# Designing a minibinder against a Haloarcula NUDIX hydrolase

The starting design is a 66-residue minibinder that lays a strand and a helix against its target, a NUDIX hydrolase from Haloarcula.

Target: MVSDGETREDVQDRLERLEQVYGAVTVNQTTYEVDDERYRRVATGSGREGAEVHVVVRNEADDVLVREGERGWTVPRGQIAGEETPEAAAKRIVRENVGVNCVIEDIDSAIITGYCNSDDPSAETVYQLVIVFAADVDEPPSTETDQVRWDAEPSVAGVESVR

Starting design: DFLERLKNLFLDDAKLDGNILEVRLPGGVIRFYFPDFENLSEEELDKLADIVISQIRRFEREIEDQ

Here is the predicted structure of the unmutated complex.
């Protein structure tokens, strides 16, 4: 059975564990006001367990590895699964999204995301952590495909450039 | 500069009040909290812009998953 979504304290505990490994982490806060249906999906945690991970993978030329999504090019992203560490999740997500191995260097930032129920203001805010890792590619790439490329003009957080 | 870049990307429905950027979207409202916004370097502002864009796209993907 899936329990309630994470509290602010749960997210803070995740951050403290990250800070034990990486030192001080830049943290941003965001809230989403959403309808009851979306709120309950987050609150029950069905299909979304633990933190979400984004990975900015760079090569020697300082280009960023991106993949084609439905709305343009984006960095690898996904959810932490089971009992894996955030670092293990990041490596798995990069492998699954773009087919390469990487070495995790650091955390660029973390985002505390709160979900508020616009249909029921008395409901508790439910939280999810988004962790943005910085990584270096681990292998010589024959990496590029029609759906995966190195982007020389990326934004700082790896948001896709329009092409 | 920063606000104009964001407004060009996210239309007239974005507004900044102090350290809070509010973006109204069809599926709800996103609020970004940027302490010390006025003291950030240009590099730090670029990082914030990327975070804003990333979170808006994440929010939009959640809507589509309905």
């Amino acid at each position: 059975m899936v329990s309630d979504g994470e509290t602010r304290e749960d997210v803070q505990d995740r951050l403290e564990r990250l800070e034990q490994v990486y030192g001080a982490v830049t943290v941003n806060q965001t809230t989403y006001e959403v309808d009851d249906e979306r709120y309950r999906r987050v609150a029950t945690g069905s299909g979304r367990e633990g933190a979400e991970v984004h990975v900015v993978v760079r090569n020697e030329a300082d280009d960023v590895l991106v993949r084609e999504g439905e709305r343009g090019w984006t960095v690898p992203r996904g959810q932490i699964a089971g009992e894996e560490t955030p670092e293990a999740a990041a490596k798995r997500i990069v492998r699954e999204n773009v087919g390469v191995n990487c070495v995790i260097e650091d955390i660029d930032s973390a985002i505390i995301t709160g979900y508020c129920n616009s249909d029921d203001p008395s409901a508790e805010t439910v939280y999810q952590l988004v962790i943005v890792f910085a990584a270096d590619v681990d292998e010589p790439p024959s990496t590029e495909t029609d759906q995966v490329r190195w982007d020389a003009e990326p934004s700082v957080a790896g948001v896709e450039s329009v092409r | 500069d920063f606000l104009e870049r964001l407004k060009n990307l996210f239309l007239d429905d974005a507004k900044l009040d102090g350290n809070i950027l509010e973006v109204r979207l069809p599926g709800g409202v996103i609020r970004f909290y940027f302490p010390d916004f006025e003291n950030l370097s240009e590099e730090e502002l670029d990082k914030l812009a990327d975070i804003v864009i990333s979170q808006i796209r994440r929010f939009e993907r959640e809507i589509e998953d309905q």

In the binder's third strand, Val29, Arg31 and Tyr33 form backbone hydrogen bonds with target Glu33, Thr31 and Gln29. The binder's second helix covers a neighboring surface that includes target Tyr32, Val34 and Ile111.

All structures and binding outcomes here are computational estimates, and none has been measured. Each trial mutates the reference, meaning the best design so far. Mutations are always in the binder, and target residues are labelled as such.

## Trial 1

Helix residue Asp50 touches target Val156 and hydrogen-bonds to the backbone of target Ala157, while Ile51 rests on target Ile111. What follows from Asp50 to Arg with Ile51 to Phe?

Result: Predicted affinity is higher, and both mutations are carried forward. The binder shifts, with Arg50 meeting target Ser155 and Phe51 spanning target Asn28, Thr30 and Ile111. The ring may fill this surface better, though neither mutation is tested alone.

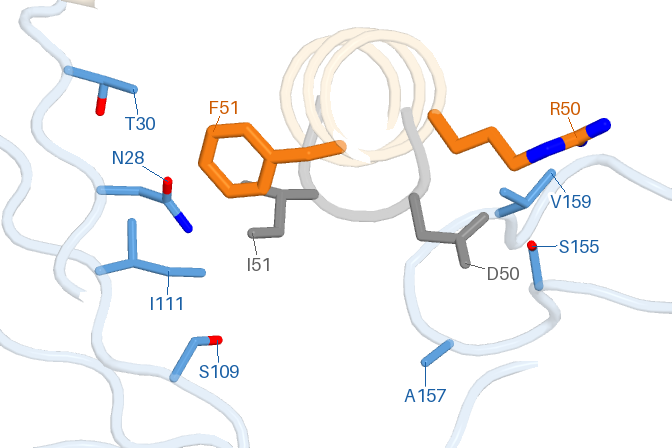
Asp50 to Arg and Ile51 to Phe, with old side chains gray, new ones orange, and target residues, including Asn28, Thr30, Ile111 and Ser155, blue. Each close-up shows one of several predicted models, with close polar atoms joined by dashes; the description keeps to bonds found in a majority of the models.

## Trial 2

Helix residue Arg61 lies against target Arg71 and near target Arg77. How does Arg61 to Asp fare?

Result: The mutation is predicted to improve binding and joins the reference. Asp61 only grazes target Arg77, so the gain probably comes from relieving repulsion between positive charges.

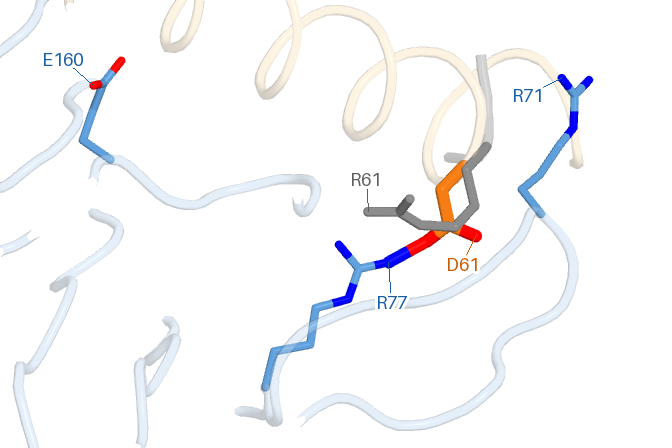
Arg61 to Asp, with target Arg71, Arg77 and Glu160.

## Trial 3

Strand residue Phe32 rests on target Thr30, while loop residue Leu40 has no lasting target contact. What do Phe32 to Val and Leu40 to Ala do?

Result: Predicted affinity is lower, so the reference stands. Val32 only brushes target Gln29 and Thr30, and Tyr33 loses target Thr31. Valine may be too small here, although Ala40 could also affect the fold.

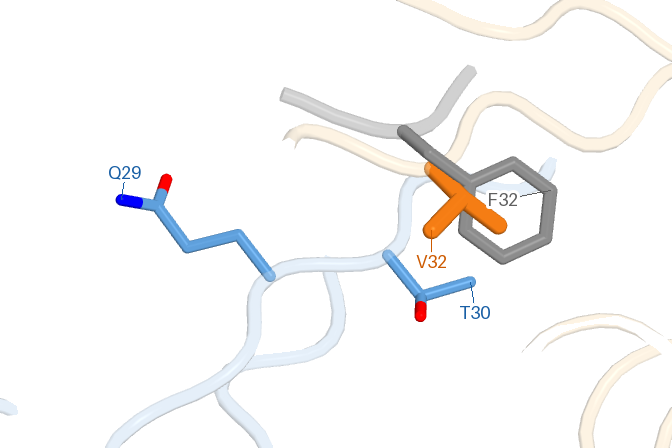
Phe32 to Val, with target Gln29 and Thr30.

## Trial 4

Helix residue Ser54 touches target Ala157 and Gly158. Beyond the helix, Asp65 forms a salt bridge with target Arg71, near target Glu70. What about Ser54 to Phe with Asp65 to Tyr?

Result: The pair is computed to be unfavorable and is dropped. Phe54 reaches target His54, Gly158 and Val159, and Tyr65 hydrogen-bonds to target Glu70. These contacts may not repay the loss of Asp65's salt bridge.

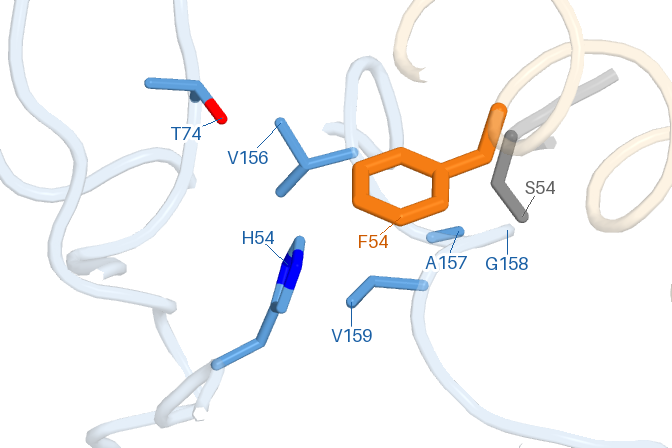
Ser54 to Phe, with target His54, Gly158 and Val159.

## Trial 5

In the strand, Val29 pairs with the backbone of target Glu33, and Ile30 leans on target Tyr32. How do Val29 to Ile and Ile30 to Val compare?

Result: Predicted affinity is about the same, and the reference stays. Both contacts persist, suggesting that these similar branched side chains can substitute for each other.

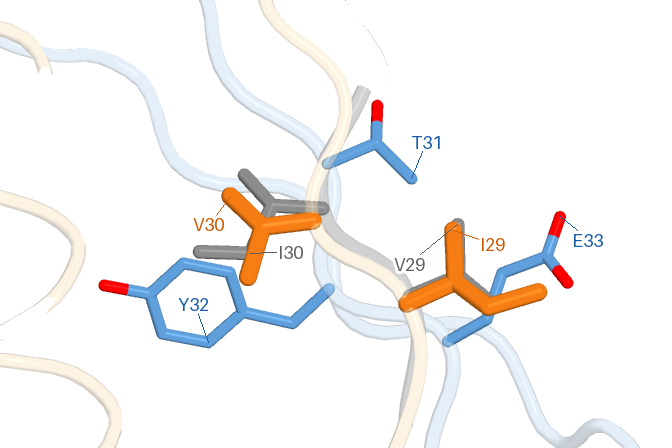
Val29 to Ile and Ile30 to Val, with target Thr31, Tyr32 and Glu33.

## Trial 6

Val29 meets target Glu33 backbone to backbone. What happens with Val29 to Tyr?

Result: Predicted affinity is far lower, and the mutation is discarded. The binder cannot be placed reliably, so there are no contacts to interpret. A bulky ring might disturb the strand pairing.

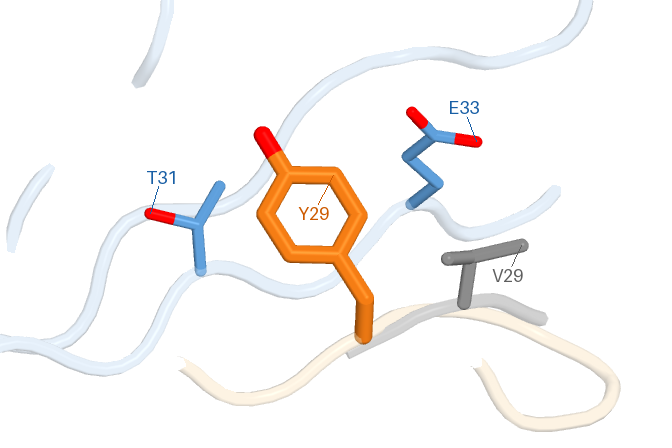
Val29 to Tyr, with target Thr31 and Glu33.

## Trial 7

On the helix, Lys47 contacts target Glu160, and Arg57 skims target Ser155 and Val156. What is the effect of Lys47 to Arg with Arg57 to Leu?

Result: The pair is predicted to impair binding greatly and is not kept. Arg47 makes only glancing contact with target Ser161 and Arg163, as does Leu57 with target Arg71 and Val156. Elsewhere, Ile63 loses target Val34 and Asp65 loses its salt bridge, so the helix may sit less well.

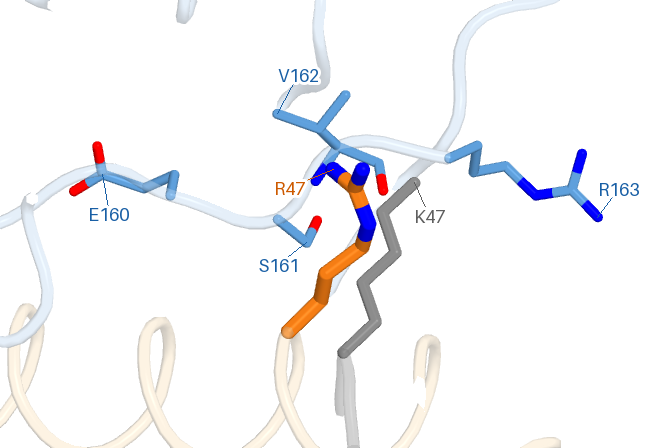
Lys47 to Arg, with target Glu160, Ser161 and Arg163.

## Trial 8

Loop residue Gly27 lightly touches target Glu33, Val34 and Arg38. How does Gly27 to Asp fare?

Result: It is computed to be strongly unfavorable, and the reference holds. Asp27 stays close to target Glu33 and Val34 but forms no salt bridge with target Arg38. Repulsion from the glutamate, or a turn that needs glycine's flexibility, could be responsible.

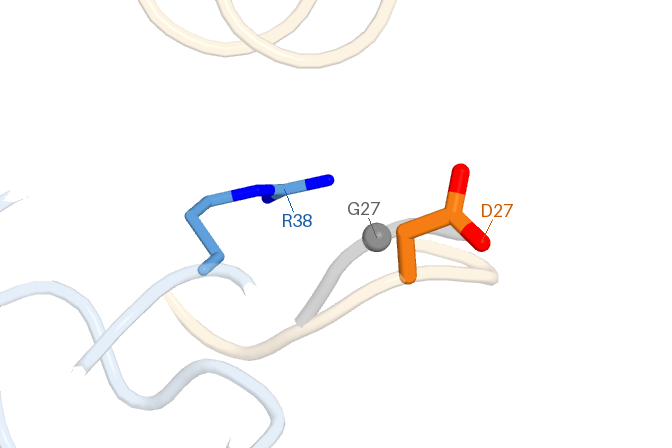
Gly27 to Asp, with target Arg38.

## Trial 9

Loop residue Phe10 makes no consistent contact with the target. What does Phe10 to Tyr do?

Result: Predicted affinity is essentially unchanged, as is the reference. Tyr10 also stays off the interface, which probably leaves its hydroxyl little to contribute.

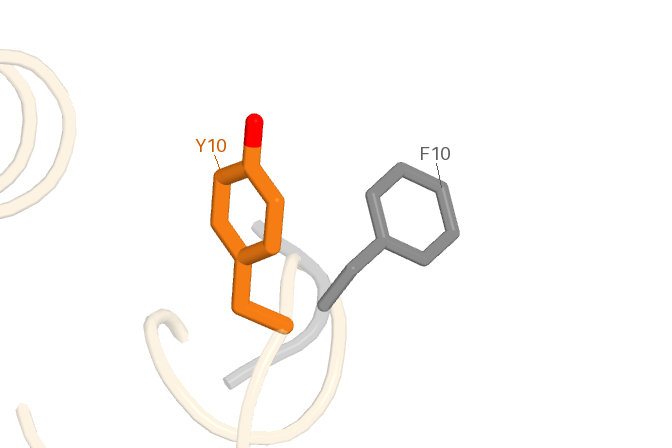
Phe10 to Tyr, with no target residue close enough to draw.

## Trial 10

Phe32 touches target Thr30, while Tyr33 pairs with target Gln29 and covers target Thr30 and Thr31. What follows from Phe32 to Met with Tyr33 to Trp?

Result: Predicted affinity is lower, and neither is kept. Met32 still meets target Thr30, and Trp33 keeps the backbone bond while touching target Gln29 and Thr31. Asp65 loses its salt bridge, but the local contacts offer no clear explanation.

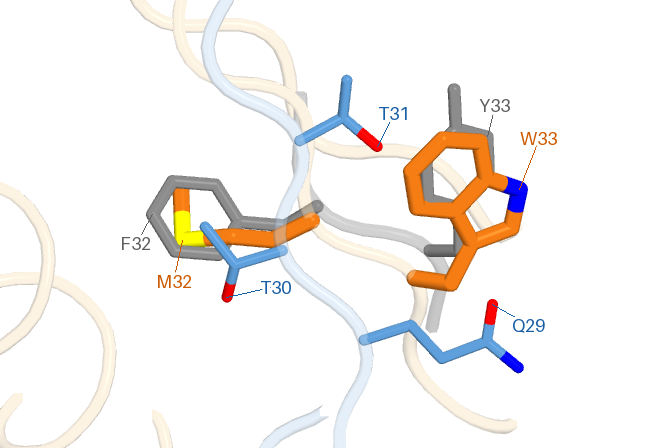
Phe32 to Met and Tyr33 to Trp, with target Gln29, Thr30 and Thr31.

## Trial 11

On the helix, Phe59 sits against target Tyr32 and Val34, and Glu60 forms a salt bridge with target Arg71. What about Phe59 to Tyr with Glu60 to Lys?

Result: The pair is predicted to impair binding severely and is dropped. Tyr59 keeps target Tyr32 but loses target Val34, and Lys60 hardly reaches target Arg71. A hydroxyl on a hydrophobic patch and a reversed charge could each be costly.

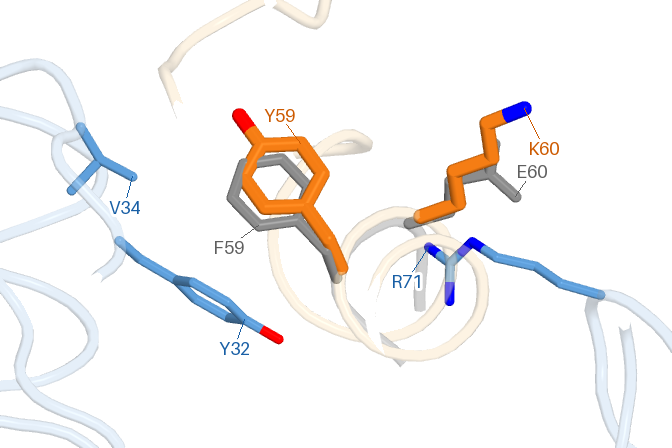
Phe59 to Tyr and Glu60 to Lys, with target Tyr32, Val34 and Arg71.

## Trial 12

Loop residues Phe10 and Phe37 both lack lasting target contacts. What happens with Phe10 to Tyr and Phe37 to Leu together?

Result: The combination is computed to be favorable and becomes the reference. Neither new residue engages the target, but Lys47 now touches target Arg163 and Gln55 hydrogen-bonds to target Glu160. Since Tyr10 alone is neutral, Leu37 likely acts indirectly, by itself or with Tyr10.

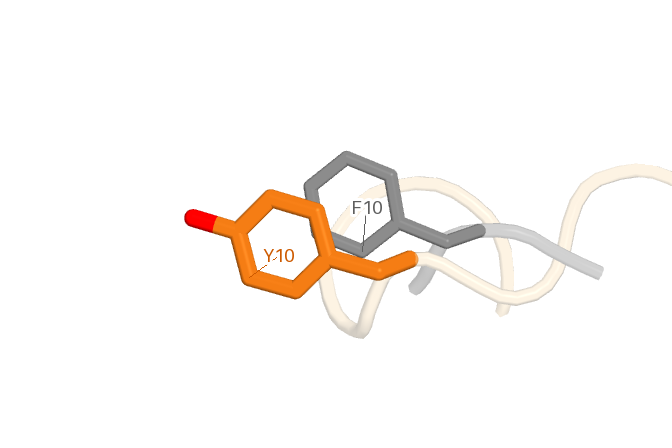
Phe10 to Tyr, with no target residue within drawing range.

## Trial 13

In the current reference, Gln55 hydrogen-bonds to target Glu160, and Asp61 forms a salt bridge with target Arg77. How do Gln55 to Asn and Asp61 to Lys fare?

Result: Predicted affinity is much lower, and both are discarded. No reliable binding arrangement emerges. Lys61 plausibly restores the repulsion suspected for Arg61, and the shorter Asn55 may also contribute.

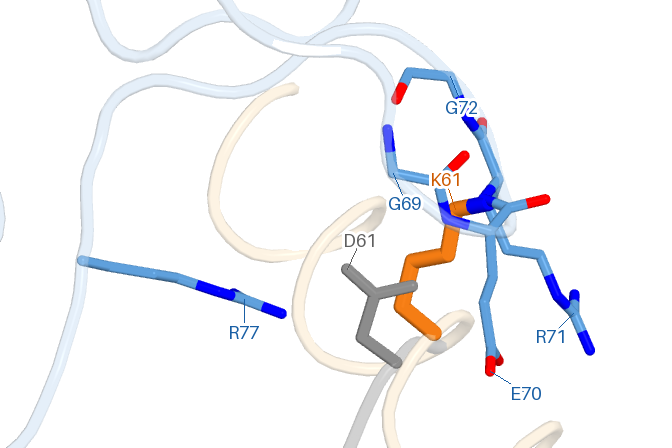
Asp61 to Lys, laid onto the earlier design's pose, with target Glu70, Arg71 and Arg77.

## Trial 14

Phe32 rests on target Thr30, and Glu60 lies against target Arg71. What comes of Phe32 to Leu with Glu60 to Thr?

Result: The pair is computed to be highly unfavorable, leaving the reference in place. Leu32 keeps target Thr30, but Tyr33 loses target Thr30 and Thr31, and Thr60 has no stable partner. Looser strand packing, the lost negative charge, or both may be the cause.

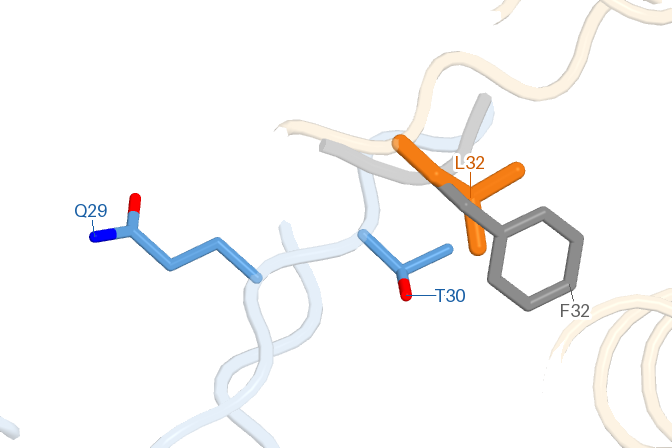
Phe32 to Leu, with target Gln29 and Thr30.

## Trial 15

Val29 still pairs with target Glu33. What does Val29 to Ile do alone?

Result: Predicted affinity stays level, so valine remains. Ile29 keeps the backbone bond and adds packing against target Glu33, apparently to little effect.

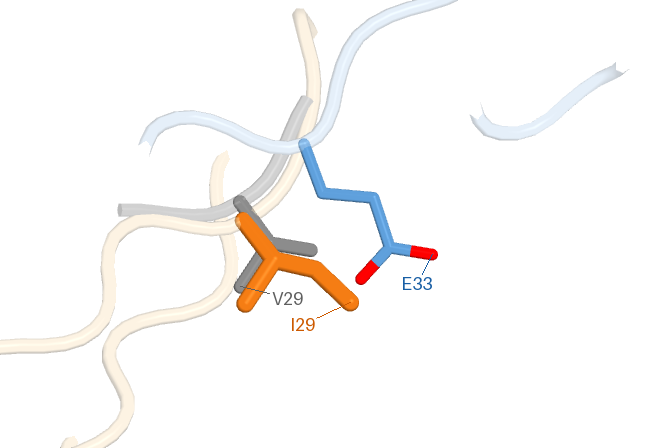
Val29 to Ile, with target Glu33.

## Trial 16

Lys7, in the first helix, has no persistent target contact. What about Lys7 to Arg?

Result: The mutation is computed to be neutral and is not adopted. Arg7 keeps the charge and stays off the interface, which probably explains this, despite some contacts lost elsewhere.

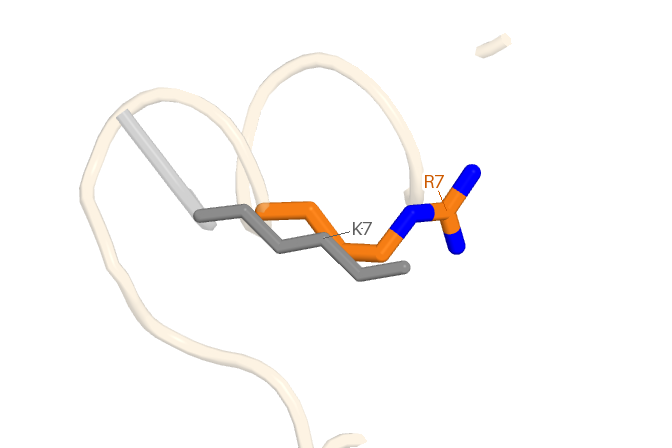
Lys7 to Arg, with no target residue near enough to show.

## The final design

The best design comes from trial 12 and carries Phe10 to Tyr, Phe37 to Leu, Asp50 to Arg, Ile51 to Phe and Arg61 to Asp. Its predicted affinity is far higher than the starting design's, and its interface is modelled with confidence.

Final design: DFLERLKNLYLDDAKLDGNILEVRLPGGVIRFYFPDLENLSEEELDKLARFVISQIRRFEDEIEDQ

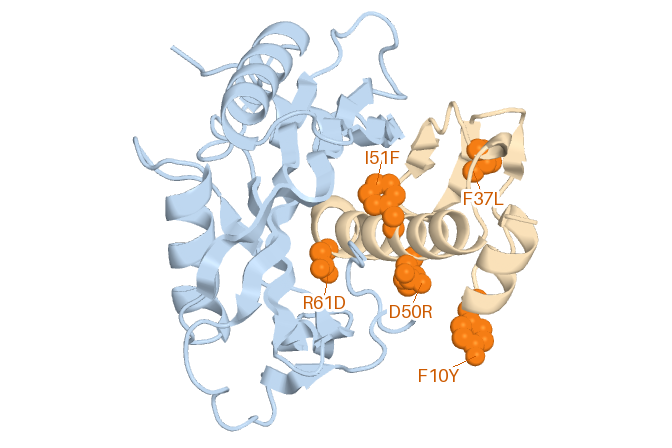
The final complex, with the target pale blue, the binder pale orange and side chains that differ from the start as orange spheres.

## What this target wants from a binder

The predictions favor a strand paired with the target through binder positions 29, 31 and 33, with Arg31 also forming a salt bridge to target Glu33. Glycine is preferred to aspartate at 27, and valine or isoleucine to tyrosine at 29. Phe32 seems worth keeping, though its replacements all come with a second mutation.

On the helix, the favored design places hydrophobic Phe51, introduced alongside Arg50, against target Ile111, and Phe59 and Ile63 against target Tyr32 and Val34. Arg58, never varied, hydrogen-bonds to target Thr113, Tyr115 and Gln128.

Near target Arg71 and Arg77, the predictions favor acidic side chains at binder positions 60, 61 and 65, and argue against positive ones at 60 and 61. The evidence is clearest at 61, the only one of these mutated alone. Positions off the interface, such as 37, can also influence predicted affinity.